User: One glutamate on a helix of this target, a TonB family protein from Morganellaceae, meets an arginine, an asparagine and a phenylalanine of the starting nanobody.

Target: MKAEEQESEKSRSSAAPTTSSAKANNVTARTAASYESNSDAIADAKAVWQAEVTGHLNRYKKYPDDAQRRKRTGRPMVKFTVNQLGAVLDSELTRRSGTNSLDREARMVLERSQPLPKPPDVILTHGRITVELPIDFYLSQ

Starting nanobody: QVQLVESGGALVQPGGSLRLSCAASGFTARKYNMRWYRQAPGKEREWVAGMYPATGFVSYEDSVKGRFTISRDDARNTVYLQMNSLKPEDTAVYYCNVFPPDLYWGQGTQVTVSS

Predicted complex (target, then binder):
Amino acid sequence: MKAEEQESEKSRSSAAPTTSSAKANNVTARTAASYESNSDAIADAKAVWQAEVTGHLNRYKKYPDDAQRRKRTGRPMVKFTVNQLGAVLDSELTRRSGTNSLDREARMVLERSQPLPKPPDVILTHGRITVELPIDFYLSQ
Amino acid sequence: QVQLVESGGALVQPGGSLRLSCAASGFTARKYNMRWYRQAPGKEREWVAGMYPATGFVSYEDSVKGRFTISRDDARNTVYLQMNSLKPEDTAVYYCNVFPPDLYWGQGTQVTVSS
């Protein structure tokens, strides 16, 4: 049994959604306008995908019993790399919450909830995207 | 007790081949994500390859695609990294890990590629 990473090699397509982006230096006016339009679409697609990932992780996260009992809250940050199929290739905790069990769950939810929503091809670089997102732990009254 | 033991690192010439082993005990390796990392002197540890059983996926860092192959022997509970066409820039300590359920690392095995 084997599965292989599939790459989409071309999509300079009109299907990309529109977003804001900051990068368009040192190009002609026609080329700059084209790059800026593509950059806006890529930024929009990234934002939509990140929102989908955030919702996905919120559905799968589990409040650790010890943290819930002690009423601990926090927003640990995780940096992780996802391929075109939603596999989490690597991850790192980049901000601690102050509570070890919340920090552990922030990394665990990434592994437990795979596959993540598939990133659209237009936001991938060499079949991958790296993002950094908070995992919110809050308690209702 | 979960334990990971890497072996197979050696000194080899450019263009040579090595197979690294990551022997797992205390858990069933086929059930969990198993990854290879490497760390060259003075550099941060970098991901090299991974097996992701829930999706049946195998993935490689770009600079090793086509040269390295990750595989698993379920009977020996061991993950392998076959490394072909080795280059001096592949010189590093190679580590395997498993996560989840918790993060466990092996001790590492040294690979040196030089003339």

What surrounds it?

Advisor: That residue is the target's Glu111. Arg107 and Met108 share its helix, and nearby a loop bearing Ala87 and Val88 leads into a strand at Leu89. Numbering is sequential along each chain, without an antibody scheme. All structures and outcomes here are computed, not measured. Each candidate is built on and compared with the best design so far, the reference, and every replacement is in the nanobody.

User: How does p.Tyr52His with p.Phe57Asn, p.Phe99Glu and p.Pro100Asn fare?

Advisor: In CDR2, Tyr52 hydrogen-bonds to the target's Leu89 backbone, while Phe57 rests against target residues including Leu85 and Ala87. In CDR3, Phe99 and Pro100 cover the target's Met108 and Glu111. The candidate ranks worse, with no reliable pose. Making so much of the contact surface polar may cost packing, and Glu99 could repel Glu111.

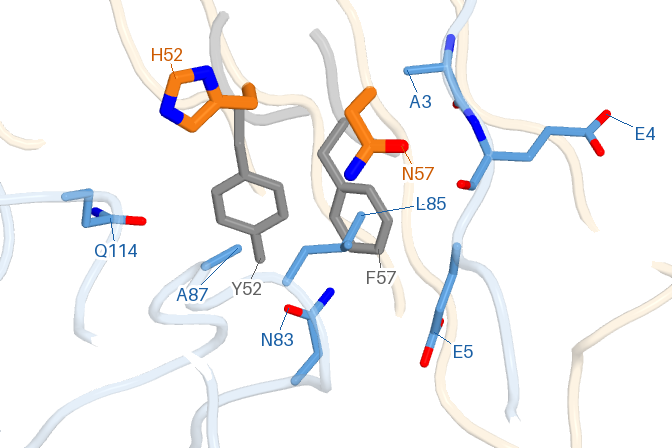
The replacements p.Phe57Asn and p.Tyr52His near target Leu85, Ala87 and Gln114, with old side chains gray, new ones orange and target residues blue. In every panel, a dashed line is a polar contact in that particular model; the discussion ignores those that don't recur across predictions.

User: What about p.Tyr52Asp, p.Pro100Ala and p.Leu103Met?

Advisor: Tyr52 and Pro100 hold those same contacts, and Leu103 in CDR3 grazes the target's Arg107. This combination underperforms in silico, and its placement is uncertain. Aspartate is probably too short to stand in for tyrosine, though its effect is not isolated.

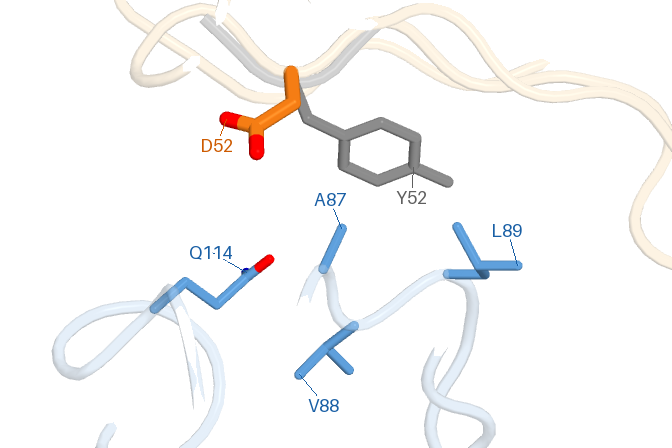
The replacement p.Tyr52Asp beside target Val88 and Leu89.

User: And p.Arg35Gly, p.Gly56Met and p.Phe57Tyr?

Advisor: Arg35 in CDR1 forms a salt bridge with the target's Glu111 and hydrogen-bonds to its Val88 and Leu89 backbone. Gly56 brushes the target's N-terminus, and Phe57 lies on its loop. The candidate is predicted to bind worse and has no dependable pose. Glycine cannot link helix and strand as arginine does, which may explain it.

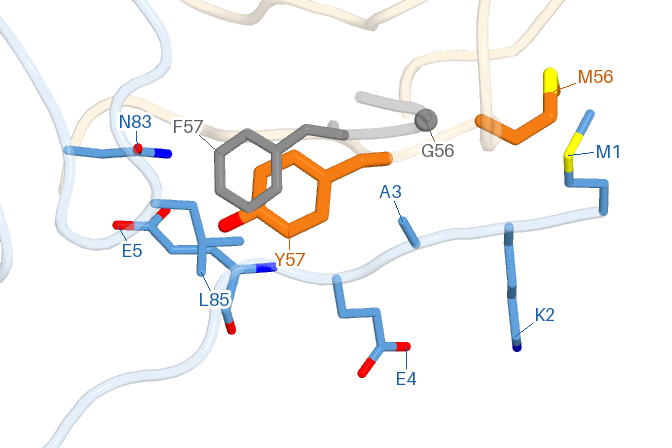
The replacements p.Phe57Tyr and p.Gly56Met near the target's N-terminus, Asn83 and Leu85.

User: What comes of p.Met34Val, p.Thr55Gln, p.Phe99Leu and p.Pro101Glu?

Advisor: Met34 has no steady contact. Thr55 leans on the target's Pro115, Phe99 spans its Arg107, Met108 and Glu111, and Pro101 skims Met108. The candidate ranks higher and becomes the reference, with all four carried forward. Gln55 now meets the target's Ala87, Leu99 keeps Met108, and Val34 still makes no steady contact. Glu101 lightly touches the target's Arg104 and Arg107, so complementary charge may contribute.

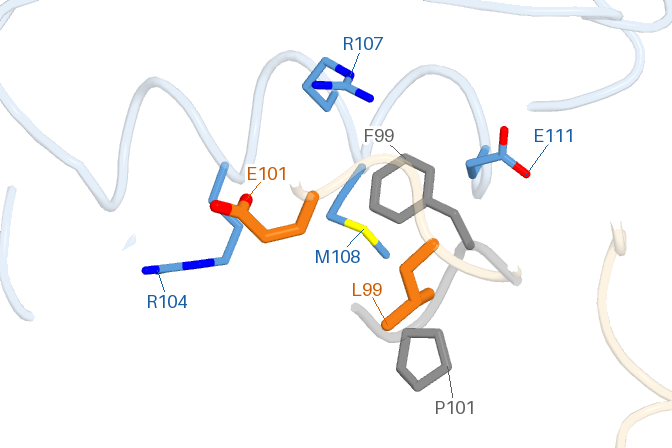
The replacements p.Phe99Leu and p.Pro101Glu facing target Arg104, Arg107 and Met108.

User: How about p.Asn33Leu with p.Ser59Phe?

Advisor: Asn33 in CDR1 hydrogen-bonds to the target's Glu111, and in this reference Ser59 in CDR2 does so to its Arg128. The pair ranks far lower, without a trustworthy pose. Neither hydrophobic side chain can supply those bonds, a plausible cause.

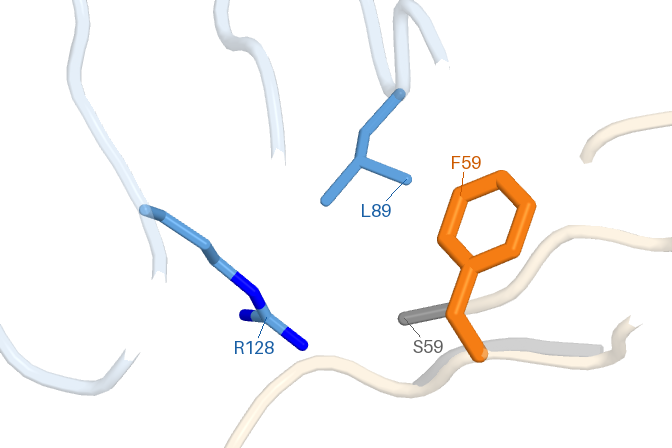
The replacement p.Ser59Phe near target Leu89 and Arg128.

User: Then p.Phe57Trp with p.Ser59Asp?

Advisor: Phe57 sits against the target's Leu85 and Ala87, and Ser59 bonds to its Arg128. Predicted binding is much worse, and no clear pose emerges. Aspartate might seem suited to an arginine, but either it or the bulkier tryptophan apparently fits poorly.

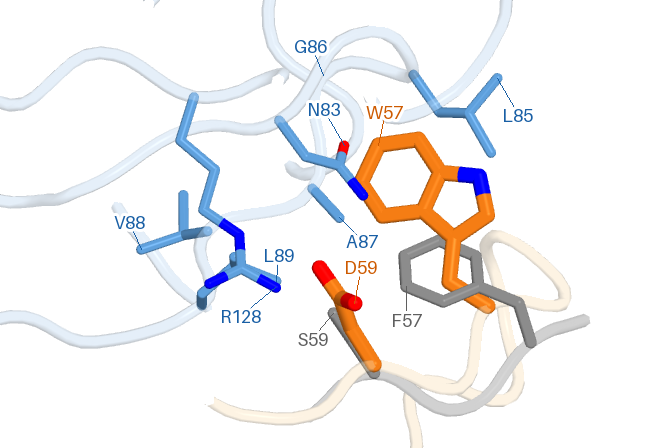
The replacements p.Phe57Trp and p.Ser59Asp beside target Leu85, Ala87 and Arg128.

User: What happens with p.Arg35Gly, p.Tyr52Met, p.Ser59Ala and p.Pro100Ile?

Advisor: The first three residues hydrogen-bond to the target's Val88, Leu89 and Arg128 between them. Pro100 nestles against its Arg107 and Glu111, bonding to Arg107 through the backbone. The candidate underperforms badly in silico and cannot be placed with confidence. Removing three hydrogen-bonding side chains, and a salt bridge with them, is probably too much.

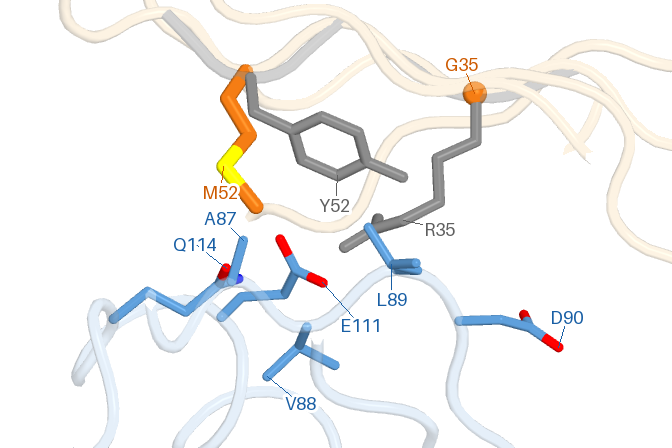
The replacements p.Tyr52Met and p.Arg35Gly near target Val88, Leu89 and Glu111.

User: And p.Phe57Ser, p.Pro100Val and p.Asp102Arg?

Advisor: Phe57 covers the target's Leu85 and Ala87, Pro100 contacts its helix, and Asp102 just reaches its Arg107. This set ranks far worse, leaving the pose unresolved. Serine would leave the loop's nonpolar surface uncovered, which may be part of the cost.

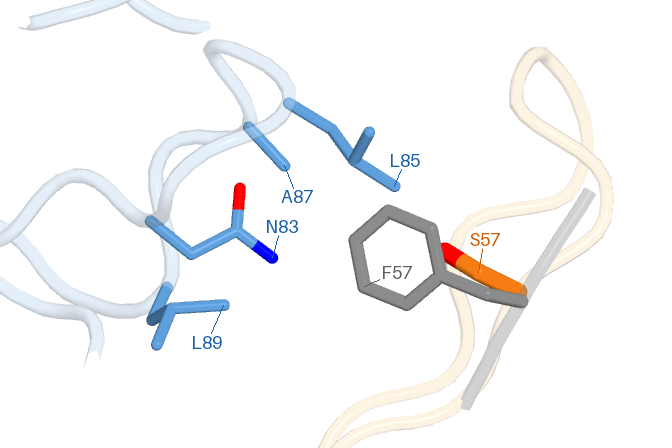
The replacement p.Phe57Ser opposite target Leu85 and Ala87.

User: Where does p.Arg35Phe with p.Phe57Leu land?

Advisor: Arg35 ties the target's Glu111 to its Val88 and Leu89, while Phe57 lies over its Ala87. The candidate ranks much lower, with no credible pose. Leucine stays hydrophobic, but phenylalanine offers neither charge nor hydrogen-bond donors, so position 35 is the likelier cause.

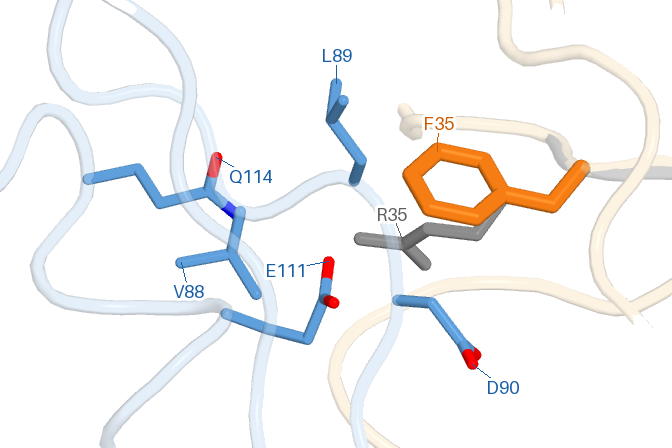
The replacement p.Arg35Phe among target Val88, Leu89 and Glu111.

User: What of p.Asn33Glu with p.Tyr52Phe?

Advisor: Asn33 bonds to the target's Glu111, and Tyr52 to its Leu89 backbone. The pair is predicted to bind far worse, and its position is undetermined. Glutamate would face a like charge and phenylalanine lacks the hydroxyl, so either could be responsible.

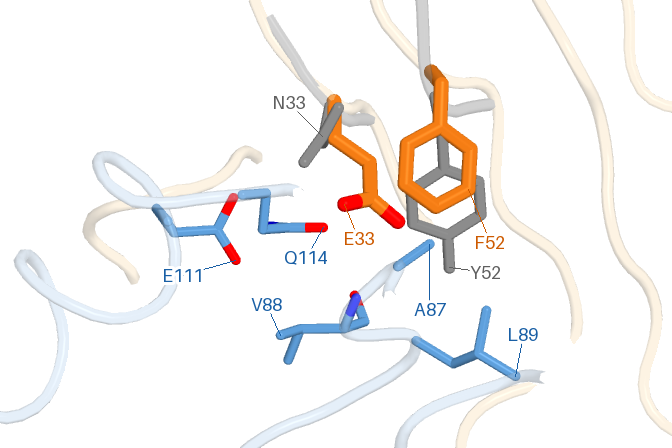
The replacements p.Tyr52Phe and p.Asn33Glu near target Leu89 and Glu111.

User: How do p.Asn33Leu, p.Tyr52Asn, p.Phe57His and p.Glu101Asp do together?

Advisor: Asn33, Tyr52 and Phe57 engage the target's Glu111, Leu89 and Ala87 respectively, and Glu101 grazes its helix arginines. Together they rank far lower, and no convincing pose forms. The acid swap is mild, so lost hydrogen bonds and ring packing seem likelier explanations.

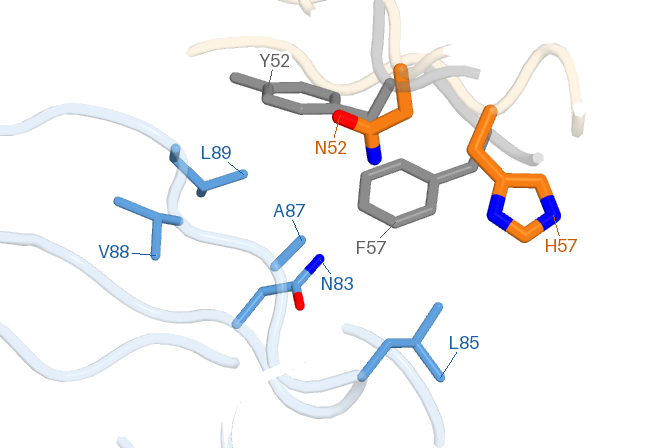
The replacements p.Phe57His and p.Tyr52Asn beside target Leu85, Ala87 and Leu89.

User: And p.Pro100Thr with p.Leu103Ser?

Advisor: Pro100 presses on the target's Arg107 and Glu111, with a backbone bond to Arg107, while Leu103 has no steady partner. The candidate outperforms the reference in silico and takes its place. Thr100 only skims the target's Met108, Ser103 brushes its Arg107, and the nanobody's Asp102 now rests on target Arg104. These light contacts do not readily explain the gain, though losing proline may let CDR3 settle differently.

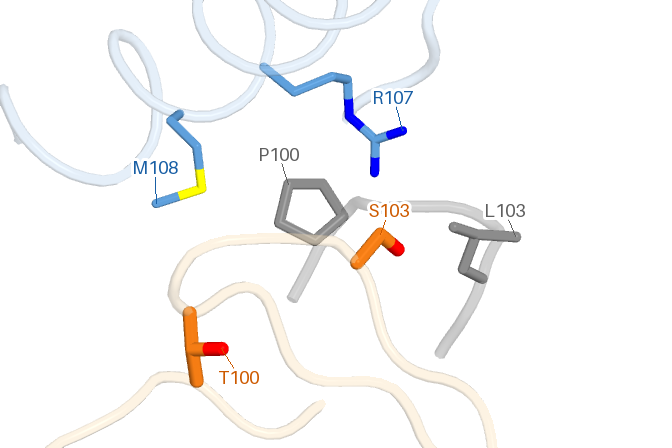
The replacements p.Pro100Thr and p.Leu103Ser by target Arg107 and Met108.

User: What about p.Asn33Asp, p.Tyr52Gly and p.Phe57Tyr?

Advisor: Asn33 still bonds to the target's Glu111 and Tyr52 to its Leu89, while Phe57 now touches its Asn83, Leu85, Ala87 and Leu89. This trio ranks much worse and lacks a reliable pose. An acid beside Glu111 and a gap in place of tyrosine are both plausible penalties.

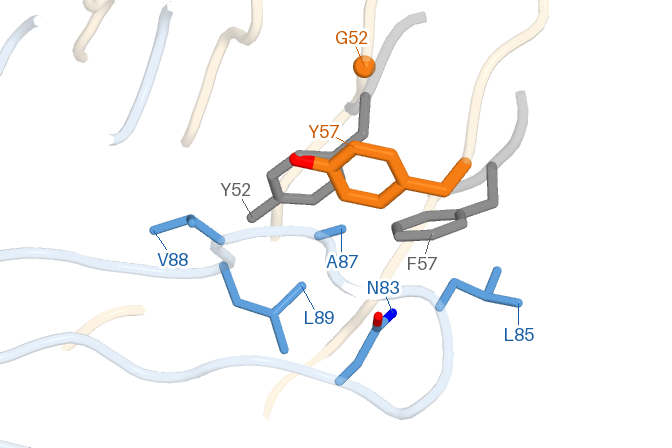
The replacements p.Phe57Tyr and p.Tyr52Gly along target Leu85, Ala87 and Leu89.

User: How does p.Arg35His fare with p.Tyr52Ile, p.Leu99Glu and p.Thr100Met?

Advisor: Arg35 and Leu99 both meet the target's Glu111, Tyr52 bonds to its Leu89, and Thr100 grazes its Met108. The candidate is predicted to bind much worse, with no settled placement. Histidine is shorter than arginine and mostly neutral, so Glu111 probably loses its countercharge just as another acid arrives.

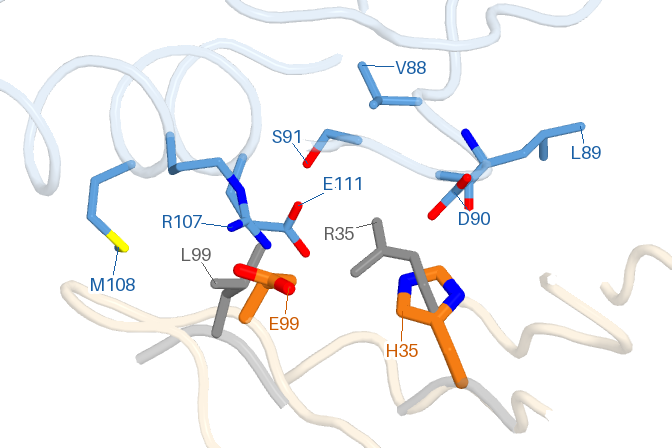
The replacements p.Arg35His and p.Leu99Glu around target Leu89, Met108 and Glu111.

User: And p.Thr28Ala, p.Pro53Ser and p.Leu99Phe?

Advisor: Thr28 and Pro53 make no steady contact, and Leu99 lies against the target's Glu111. The candidate ranks better and is the new reference. Ala28 and Ser53 stay off the interface, while the restored Phe99 covers the target's Arg107, Met108 and Glu111.

The pose also shifts. Asn33 gains a bond to the target's Glu111 backbone, and Tyr52 reaches its Ala87. Arg35 lets go of target Leu89, whose backbone the framework's Tyr37 now bonds to in place of target Asp90. Broader helix coverage may help, but leucine also came in with an improvement, so the ring cannot take sole credit.

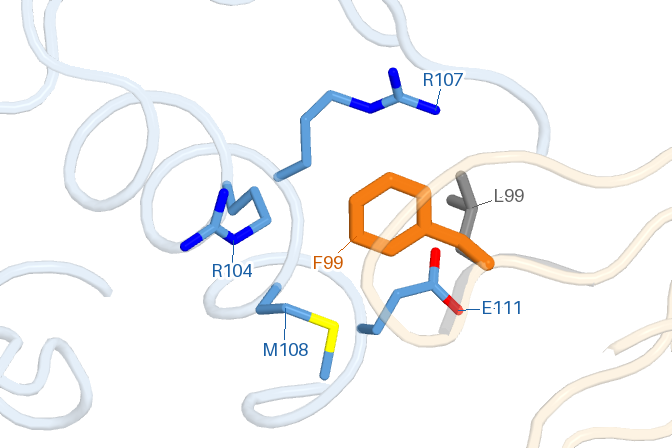
The replacement p.Leu99Phe against target Arg107, Met108 and Glu111.

User: What do p.Tyr52Phe, p.Phe99Tyr and p.Glu101Asp do?

Advisor: Tyr52 now lies on the target's Ala87 and Gln114 and bonds to its Val88 backbone. Phe99 covers the helix, and Glu101 brushes target Arg104. The candidate underperforms by a wide margin in silico. Tyr99 and Asp101 keep their predecessors' contacts, and Phe52 still packs but loses the hydrogen bond. That points to the missing hydroxyl, although the one added at 99 could also hurt.

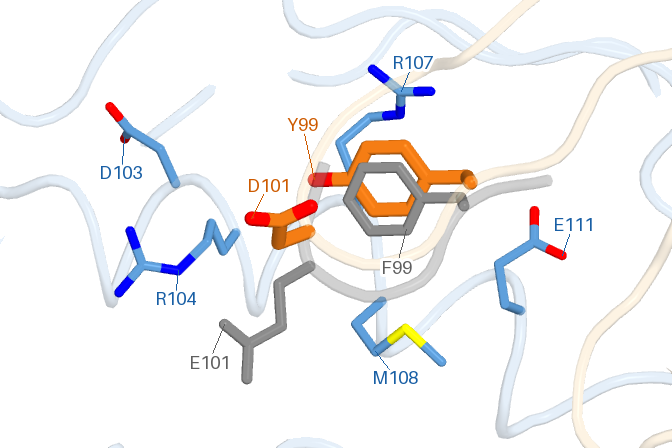
The replacements p.Phe99Tyr and p.Glu101Asp near target Arg104, Met108 and Glu111.

User: Then p.Val58Thr with p.Asp102Arg?

Advisor: Neither Val58 nor Asp102 touches the target steadily in this pose. The candidate ranks about the same, so the reference stays. Neither new side chain finds a steady partner, which presumably lets even a charge reversal pass.

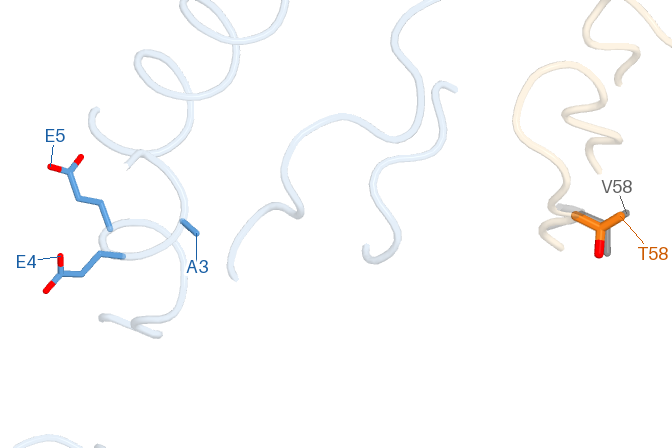
The replacement p.Val58Thr near target Ala3, Glu4 and Glu5.

User: How about p.Asn33Asp, p.Tyr52Leu, p.Val58Ile and p.Phe99Tyr?

Advisor: Asn33 bonds to both side chain and backbone of the target's Glu111, Tyr52 holds its Val88 backbone, Phe99 covers its helix, and Val58 has no steady partner. This set ranks far lower, and its pose is uncertain. Aspartate and leucine cannot donate the bonds they replace, a likely contributor.

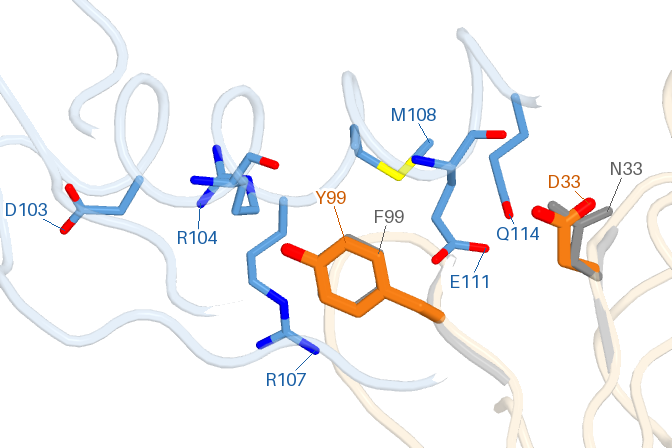
The replacements p.Phe99Tyr and p.Asn33Asp near target Arg107, Met108 and Glu111.

User: Which design is best overall?

Advisor: The reference reached through p.Thr28Ala, p.Pro53Ser and p.Leu99Phe ranks far higher than the start and has a confidently predicted interface. It also carries p.Met34Val, p.Thr55Gln, p.Pro100Thr, p.Pro101Glu and p.Leu103Ser, with position 99 back at its original phenylalanine.

Final nanobody: QVQLVESGGALVQPGGSLRLSCAASGFAARKYNVRWYRQAPGKEREWVAGMYSAQGFVSYEDSVKGRFTISRDDARNTVYLQMNSLKPEDTAVYYCNVFTEDSYWGQGTQVTVSS

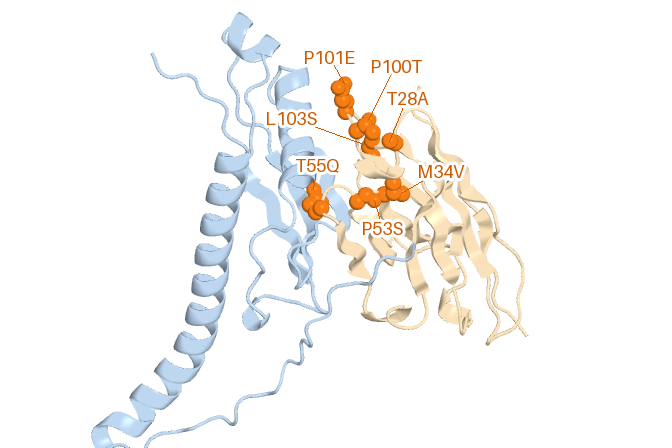
The final complex, with the target pale blue, the nanobody pale orange and side chains that differ from the start as orange spheres.

User: So what does this target want from a binder?

Advisor: The predictions favor hydrogen-bond donors and a positive charge around the target's Glu111. The nanobody's Asn33 bonds to it, Arg35 supplies the salt bridge, and Gln55 reaches its backbone. The target's Val88 and Leu89 backbone also takes polar partners, namely Arg35, Tyr52 and Tyr37. A small polar Ser59 bonds to target Asn83 in the final pose.

Hydrophobic side chains complete the fit: Trp47 on target Leu89, Phe57 on target Ala87, and phenylalanine or leucine at 99 on the helix. There is more freedom at 58 and 102, and at 100, 101 and 103, where polar residues accompany gains.

The predictions disfavor acids at 33 or 99, tyrosine at 99, and loss of the Tyr52 hydroxyl. Every candidate that replaces Asn33, Arg35, Tyr52, Phe57 or Ser59 ranks lower, so those are the residues to keep, although none of them is ever changed alone.